# Redesigning a minibinder for a Rotaria PDZ domain-containing protein

The target is a PDZ domain-containing protein from an unclassified Rotaria.

Target sequence, possibly a single domain: MSSWGVDPPEELQKWVEEHYVSSAVDENINLTYTNDDIRLCTMQRAIPQQKIGVQFHYFPPERFHYFKLTEDLASSLAHRAGLKPYDRIIFYNGINVESDTKYQFSELFKTSRNLPVQVLVCSPATYEHYKANNKRFHYDLPTIQRLKPVYATSSNDYTSKY

Starting binder: LSDKPLGEQRFTEDEMVWLLGRAFRIYERMRRGRASPRSARFAYEVFEMVDENDEVLAALEAADRAGRLPADLRELARAVAEAQRRQ

This is the structural model for those sequences.
């Protein structure tokens, strides 16, 4: 099987191998399903500008929203609330966002920036399992782990860091 | 090339096509549960680059209009453009 009609520059291929293939990073993007990993996480911000410690992303081929966490995770609201890197975002503040575009989700987040941030998320493996088996996410699924809300300590602890 | 993430570097049109082609093949394996975590990270970063960078998306669309994209990549490029600019 040939490549898609483009021979890569040798430098690009070597660079990709050095930074992605040879990395010792043990990433938690395990797509093997064993049981549901679905979490309801609640983060109570102290002020509207407070960052929760995530980057919001969109994966166009499968049209889902997901997180990446910042590299300095230990004290962030997101980490303390139980969010994990690459979690798929299913509900945001009670609204199913699975069919929202990136723009629609961004607008929803802007309009609720003074409210608590509550998300229903699932692992990559759980998401793939539900899609492959035509299963739907519902807010009342018995397998949802309903985690305790976490609160900001002070604005100095979060607004200056993340 | 530098130590910067993919999304902070500039690539030629040919380089972008190669990156997307490789990411698409990894994505196909991801759908079947057969991609390694390291290869999945690469694919996520490539699709982030396209999603987060109007210049990359525009270059991809221009290559599509010029007939320089393989059929599989053209379908993906159009799906990404549709998802990003319907609003």
């Amino acid at each position: 099987m040939s490549s898609w009609g483009v021979d890569p520059p040798e430098e690009l291929q070597k660079w990709v191998e050095e930074h992605y293939v040879s990395s010792a990073v043990d990433e938690n993007i395990n797509l093997t399903y064993t049981n549901d990993d679905i979490r309801l996480c609640t983060m109570q911000r102290a002020i509207p500008q407070q960052k929760i410690g995530v980057q919001f992303h969109y994966f166009p081929p499968e049209r889902f929203h997901y997180f990446k966490l910042t590299e300095d995770l230990a004290s962030s609201l997101a980490h303390r609330a139980g969010l994990k890197p690459y979690d798929r975002i299913i509900f945001y503040n009670g609204i199913n966002v699975e069919s929202d575009t990136k723009y629609q989700f961004s607008e929803l987040f802007k309009t609720s920036r003074n409210l608590p941030v509550q998300v229903l998320v699932c692992s990559p493996a759980t998401y793939e399992h539900y899609k492959a088996n035509n299963k739907r996410f519902h807010y009342d699924l018995p397998t949802i782990q309903r985690l305790k809300p976490v609160y900001a300590t002070s604005s100095n602890d979060y607004t200056s860091k993340y | 090339l530098s130590d910067k993430p993919l999304g902070e570097q500039r690539f030629t049109e040919d380089e972008m096509v190669w990156l997307l082609g490789r990411a698409f093949r990894i994505y196909e394996r991801m759908r079947r549960g057969r991609a390694s975590p390291r290869s999945a990270r690469f694919a996520y970063e490539v699709f982030e680059m396209v999603d987060e960078n109007d210049e990359v998306l525009a270059a991809l669309e221009a290559a599509d209009r010029a007939g320089r994209l393989p059929a599989d990549l053209r379908e993906l490029a159009r799906a990404v453009a549709e998802a990003q600019r319907r609003q």

Every structure and outcome here is a computed prediction, not a laboratory measurement.

## Tyr27 to Thr, Leu60 to Phe, Pro70 to Asp

Binder Tyr27, in helix 1, rests against target Phe59, Pro61 and Glu62. Leu60, in helix 3, has no steady partner, and loop residue Pro70 touches target Trp4. What is the predicted binding outcome of substituting Thr, Phe and Asp, respectively?

Result: A large improvement, making this candidate the incumbent, the design that later mutations build on. Thr27 still meets target Phe59 and Pro61, while Phe60 and Asp70 make no lasting contact. Binder Arg31 gains a hydrogen bond to the target's Pro61 backbone. The smaller threonine may let helix 1 settle closer, but no single mutation can be credited.

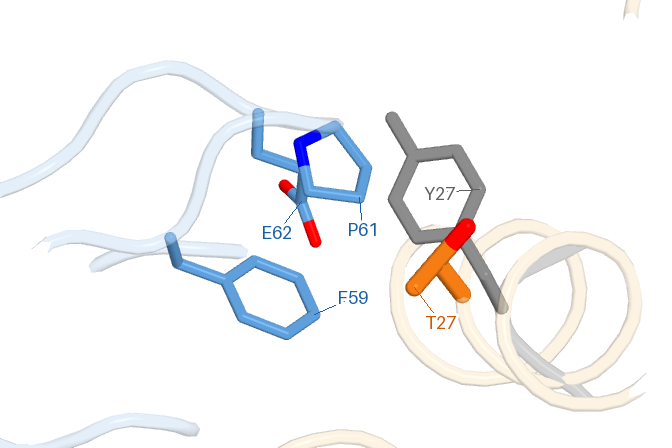
Tyr27 (gray) to Thr (orange), with target Phe59, Pro61 and Glu62 in blue. Here and below, any dashes link polar atoms that lie close in one sampled model; a bond that most other predictions lack is treated as absent in the text.

## Ala35 to Met

Binder loop residue Ala35 grazes target Leu31. Is predicted binding lower or higher with Met here?

Result: Lower, so the incumbent stays. Met35 finds no stable partner, and binder Arg31 trades its hydrogen bond for a salt bridge with target Glu62. The longer hydrophobic side chain probably has nowhere to bury itself.

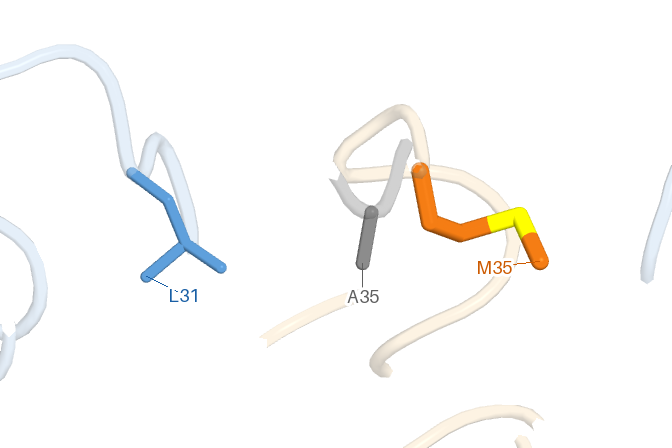
Ala35 to Met, with target Leu31.

## Pro37 to Ser

Pro37, in binder helix 2, brushes target Ile29. Should a mutation to Ser be avoided?

Result: Not necessarily; it is predicted to be neutral, and the incumbent stays. Ser37 hydrogen-bonds to the target's Ile29 backbone, while binder Met30 leaves target Phe59. The gain and loss may cancel.

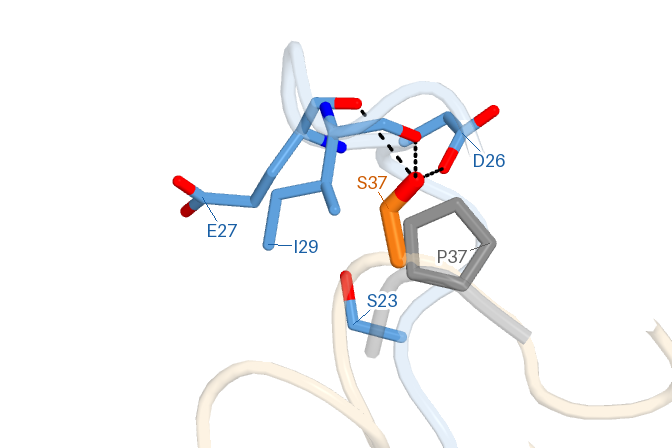
Pro37 to Ser, with target Ser23, Asp26, Glu27 and Ile29.

## Glu45 to Asp

Glu45, in binder helix 2, lies against target Tyr20 and hydrogen-bonds to it. What does shortening it to Asp do to modelled binding?

Result: It brings an improvement, and Asp45 is carried forward. It keeps both interactions and adds a salt bridge to target Lys68. The shorter side chain seems to hold its carboxylate where both partners can use it.

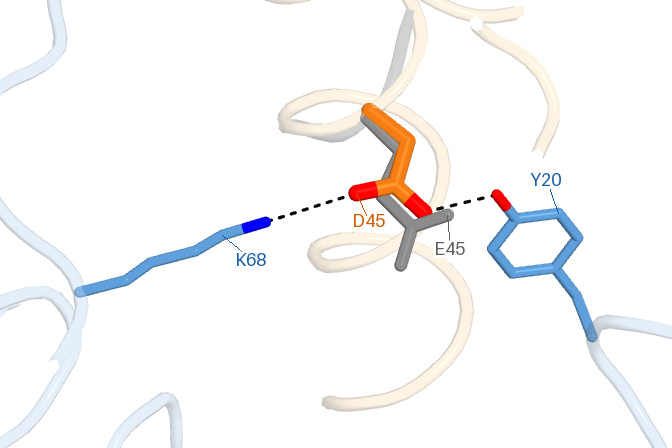
Glu45 to Asp, with target Tyr20 and Lys68.

## Gly21 to Arg

Gly21, in binder helix 1, only skims target Trp4. Is binding expected to be lower or higher with Arg?

Result: Much higher, giving a new incumbent. Arg21 has no steady target contact, so the gain has no direct explanation. Elsewhere, binder Asp51 and Leu57 reach target Tyr58, and Asp51 gains a backbone hydrogen bond with target Lys102. Arginine favors helices more than glycine does and may steady the fold.

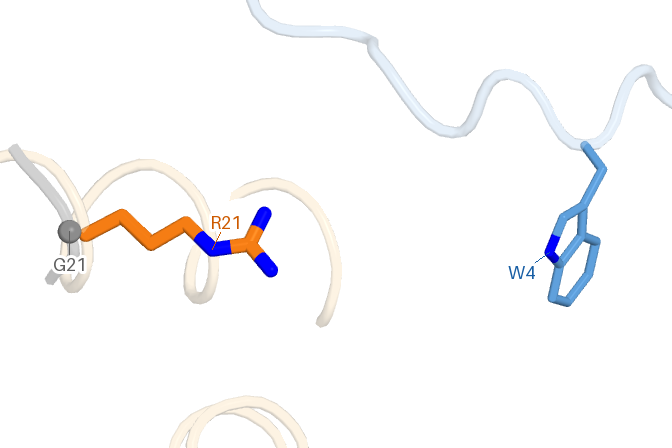
Gly21 to Arg, with target Trp4.

## Leu6 to Phe, Phe24 to Tyr, Arg31 to Lys

Binder loop residue Leu6 touches target Trp15. In helix 1, Phe24 lacks a steady partner, while Arg31 bonds to the target's Pro61 backbone and pairs with its Glu62. Should substituting Phe, Tyr and Lys be avoided?

Result: Not necessarily; predicted binding is about the same, and the incumbent remains. Phe6 adds target Tyr20 and Tyr24 reaches target Pro61. Lys31 still touches target Glu62 but loses the hydrogen bond and salt bridge, perhaps offsetting the extra aromatic packing.

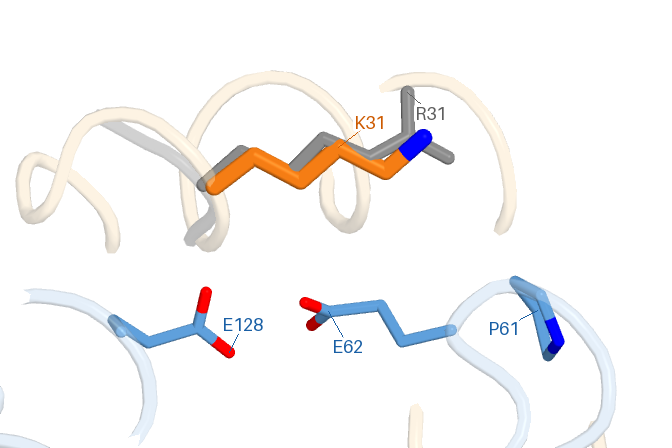
Arg31 to Lys, with target Pro61, Glu62 and Glu128.

## Leu1 to Trp, Trp18 to Leu, Arg38 to Glu

The binder's terminal Leu1 touches target Leu12 and Trp15. Trp18, in helix 1, spans target Pro9, Leu12, Gln13 and Val16, and Arg38, in helix 2, meets target Tyr20 and Val21. What is the computed binding outcome of substituting Trp, Leu and Glu?

Result: A reduction, and the candidate is dropped. The binder shifts, with Trp1 adding target Glu11 and Glu38 keeping the same neighbors. Leu18 reaches only target Pro9 and Leu12, suggesting that leucine is too small to cover this helix, though the other mutations may contribute.

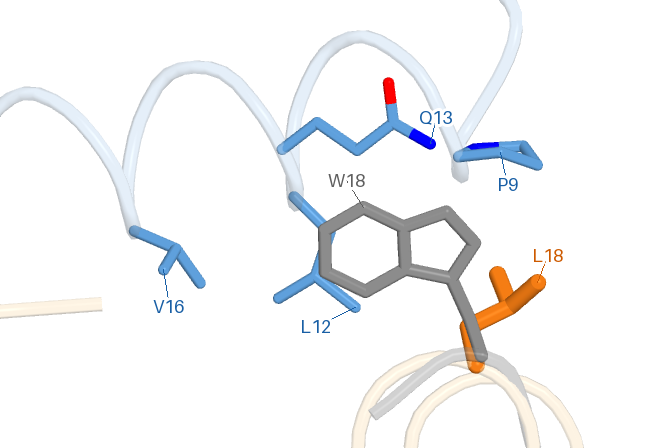
Trp18 to Leu, with target Pro9, Leu12, Gln13 and Val16.

## Glu15 to Leu, Arg22 to Leu, Ala35 to Ile

In binder helix 1, Glu15 rests on target Leu12 and Arg22 grazes target Gln13. Loop residue Ala35 brushes target Leu31. Is predicted binding lower or higher with Leu, Leu and Ile?

Result: Much lower, so the incumbent holds. Leu15 stays on target Leu12, while Leu22 and Ile35 make only glancing contacts. Binder Trp18 loses target Leu12, Gln13 and Val16, so the added hydrophobic groups may disturb its seating.

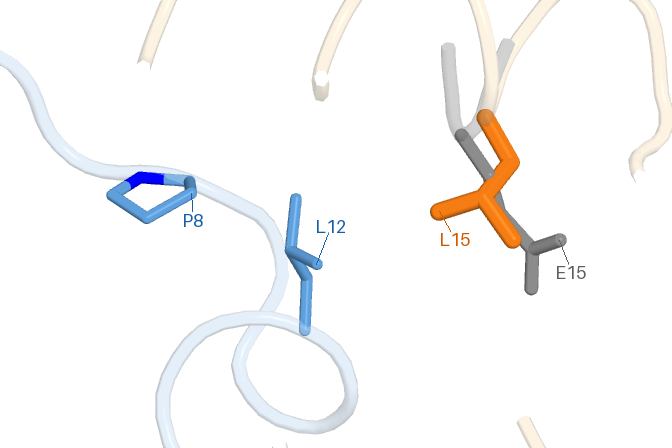
Glu15 to Leu, with target Pro8 and Leu12.

## Lys4 to Gln, Arg38 to Tyr, Glu52 to Gln

Binder loop residue Lys4 skims target Trp15. In helix 2, Arg38 lies against target Tyr20 and Val21, and Glu52 grazes target Lys102. Should substituting Gln, Tyr and Gln be avoided?

Result: Yes, predicted binding drops sharply, and none is kept. Both glutamines make only faint contact, while Tyr38 moves to target Val16 and Glu17, hydrogen-bonding to the latter. The binder repositions, and its Met30 loses target Phe59 as its Arg31 loses the bond to target Pro61. The new placement apparently costs more than it gains.

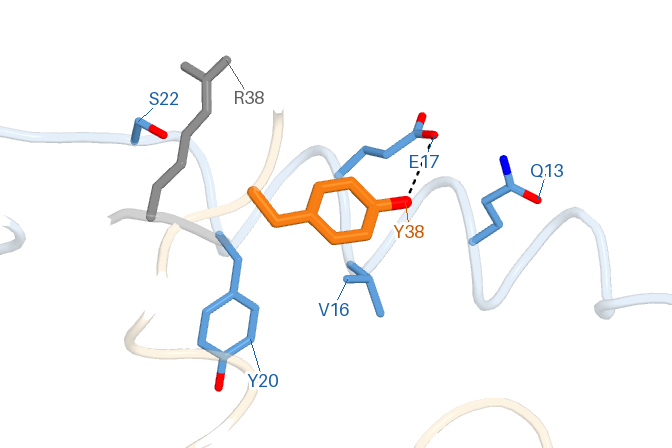
Arg38 to Tyr, with the old binder overlaid on the new pose, near target Val16, Glu17 and Tyr20.

## Asp45 to Leu, Asp51 to Tyr, Leu57 to Ile

In binder helix 2, Asp45 links target Tyr20 and Lys68, while Asp51 touches target Tyr58 and pairs with target Lys102. Leu57, in helix 3, meets target Tyr58, Pro60 and Lys102. What is the predicted effect on binding of Leu, Tyr and Ile here?

Result: A large reduction, leaving the incumbent in place. Leu45 merely brushes target Lys68, Tyr51 gains target Pro60 but forfeits its salt bridge, and Ile57 disengages. Depriving the target's lysines of acidic partners is a plausible part of the cost.

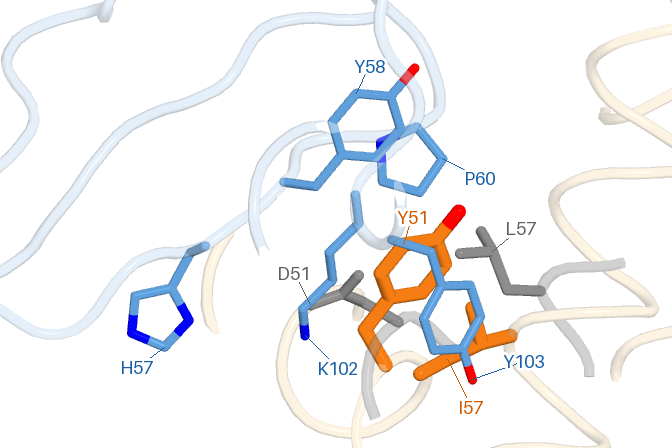
Asp51 to Tyr and Leu57 to Ile, near target Tyr58, Pro60 and Lys102.

## Phe60 to Ile

In the incumbent, Phe60 of helix 3 now lies against target Pro60 and Pro61. Is modelled binding lower or higher with Ile?

Result: Much lower, so Phe60 stays. Ile60 holds neither proline, and binder Asp51 and Leu57 lose target Tyr58. Aromatic rings stack well on prolines, and the shorter, branched isoleucine probably cannot substitute.

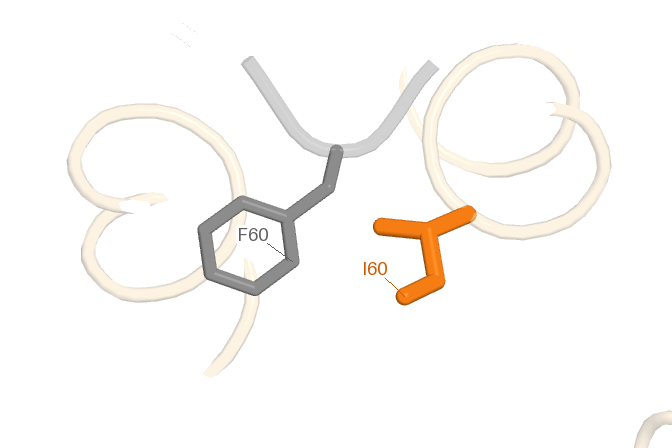
Phe60 to Ile, with the old binder overlaid on the new pose and no target residue near enough to draw.

## Asp14 to Leu, Tyr44 to Phe, Glu61 to Leu

Binder Asp14, in helix 1, touches target Val6, and Glu61, in helix 3, grazes target Tyr58. Tyr44, in helix 2, nestles among target Ile29, Phe59, Phe64, Tyr66 and Tyr86 and hydrogen-bonds to target Arg88. Should Leu at 14 and 61 with Phe at 44 be avoided?

Result: Yes, computed binding drops, and the incumbent stands. Leu14 only skims target Asp7, and Leu61 has no steady partner. Phe44 keeps its aromatic neighbors but loses target Ile29 and Arg88. The missing hydroxyl may matter, although this candidate does not isolate it.

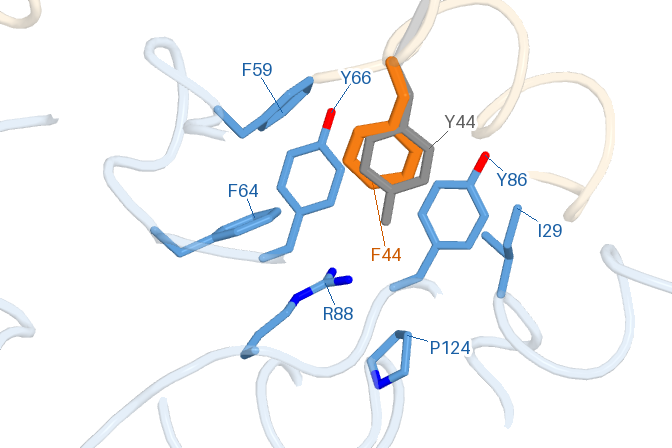
Tyr44 to Phe, among target Ile29, Phe59, Phe64, Tyr66, Tyr86 and Arg88.

## Arg41 to Phe

Arg41, in binder helix 2, runs along target Tyr20, Val25 and Ile29, bonds to the target's Val21 backbone and pairs with its Asp26. What is the expected binding outcome with Phe?

Result: A large reduction, so Arg41 stays. The binder shifts, and Phe41 touches only target Tyr86. The likely reason is that a phenyl ring supplies neither arginine's charge nor its hydrogen bond donors.

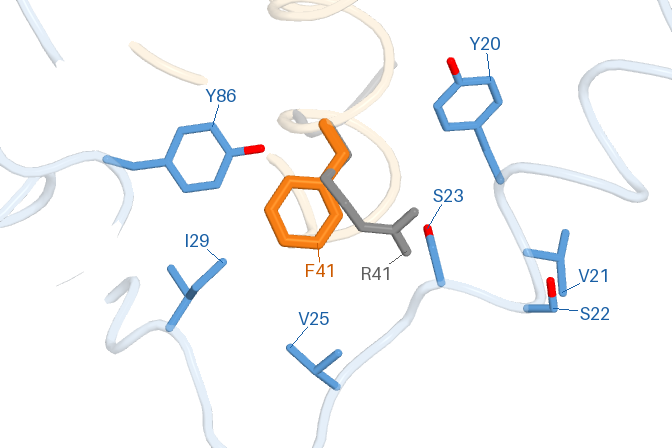
Arg41 to Phe, near target Tyr20, Val21, Val25, Ile29 and Tyr86.

## Pro37 to Tyr, Arg41 to Ser, Asp64 to Glu

In binder helix 2, Pro37 now touches target Asp26 and Ile29, beside Arg41 and its network. Asp64, in helix 3, forms a salt bridge with target Arg63. Is predicted binding lower or higher with Tyr, Ser and Glu?

Result: Lower, and the candidate is set aside. Tyr37 meets target Ile29, Asn30 and Tyr86, and Glu64 preserves the bridge. Ser41 only brushes target Tyr20 and Tyr86, so losing arginine is again the likeliest cost.

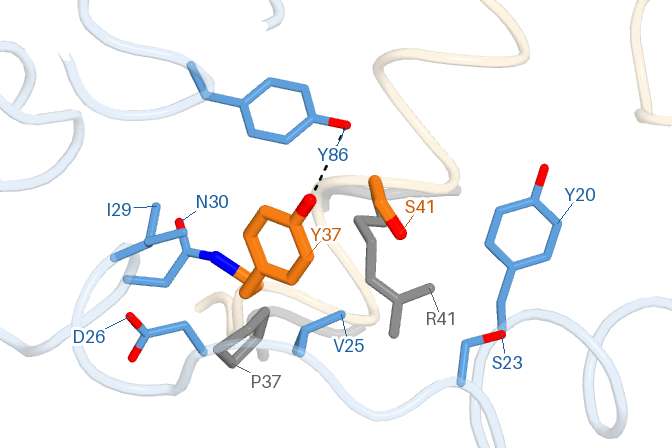
Arg41 to Ser and Pro37 to Tyr, near target Tyr20, Asp26, Ile29, Asn30 and Tyr86.

## Glu48 to Leu

Glu48, in binder helix 2, rests on target His57 and forms a salt bridge with target Lys68. Should Leu be avoided here?

Result: Yes, predicted binding falls steeply, and Glu48 stays. Leu48 keeps target His57 but cannot pair with the lysine, suggesting that the charge is what counts. Binder Arg41 and Asp51 also lose hydrogen bonds.

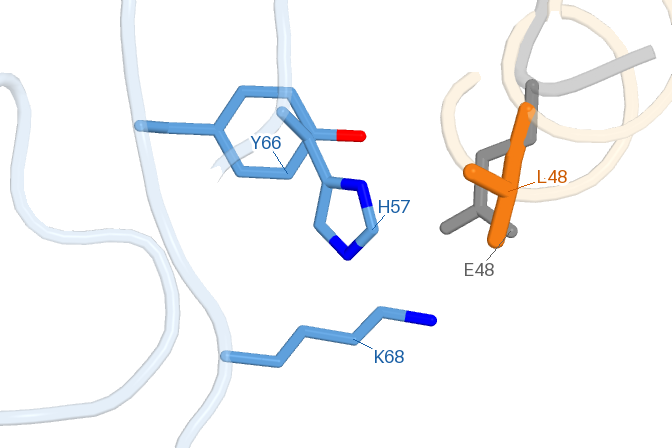
Glu48 to Leu, with target His57, Tyr66 and Lys68.

## What the target wants from a binder

The best design carries Gly21 to Arg, Tyr27 to Thr, Glu45 to Asp, Leu60 to Phe and Pro70 to Asp. It is predicted to bind far better than the start, with a confidently modelled interface.

Final sequence: LSDKPLGEQRFTEDEMVWLLRRAFRITERMRRGRASPRSARFAYDVFEMVDENDEVLAAFEAADRAGRLDADLRELARAVAEAQRRQ

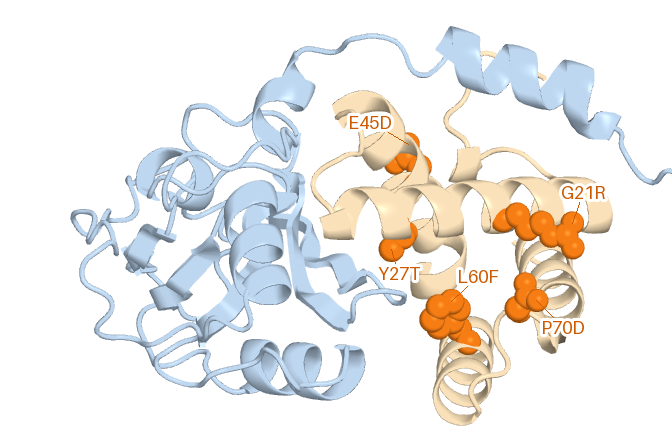
The final complex, with the target pale blue, the binder pale orange and the mutated side chains as orange spheres.

The predictions favor matched charges along binder helix 2: Arg41 for target Asp26, and Asp45 and Glu48 for target Lys68. They also favor an aromatic ring at binder position 60 against the target's prolines, and Arg over Gly at 21, apparently for indirect reasons.

Combined mutations give less certain support to a broad Trp18 on the target helix, Tyr44 in the target's aromatic pocket, Asp51 and Leu57 near target Tyr58 and Lys102, and a small residue at 27. Ser is tolerated at binder position 37.

The predictions disfavor replacing helix 2's salt bridges with hydrophobic groups, shrinking the aromatic anchors, and adding hydrophobic bulk at binder position 35, where there is little to pack against.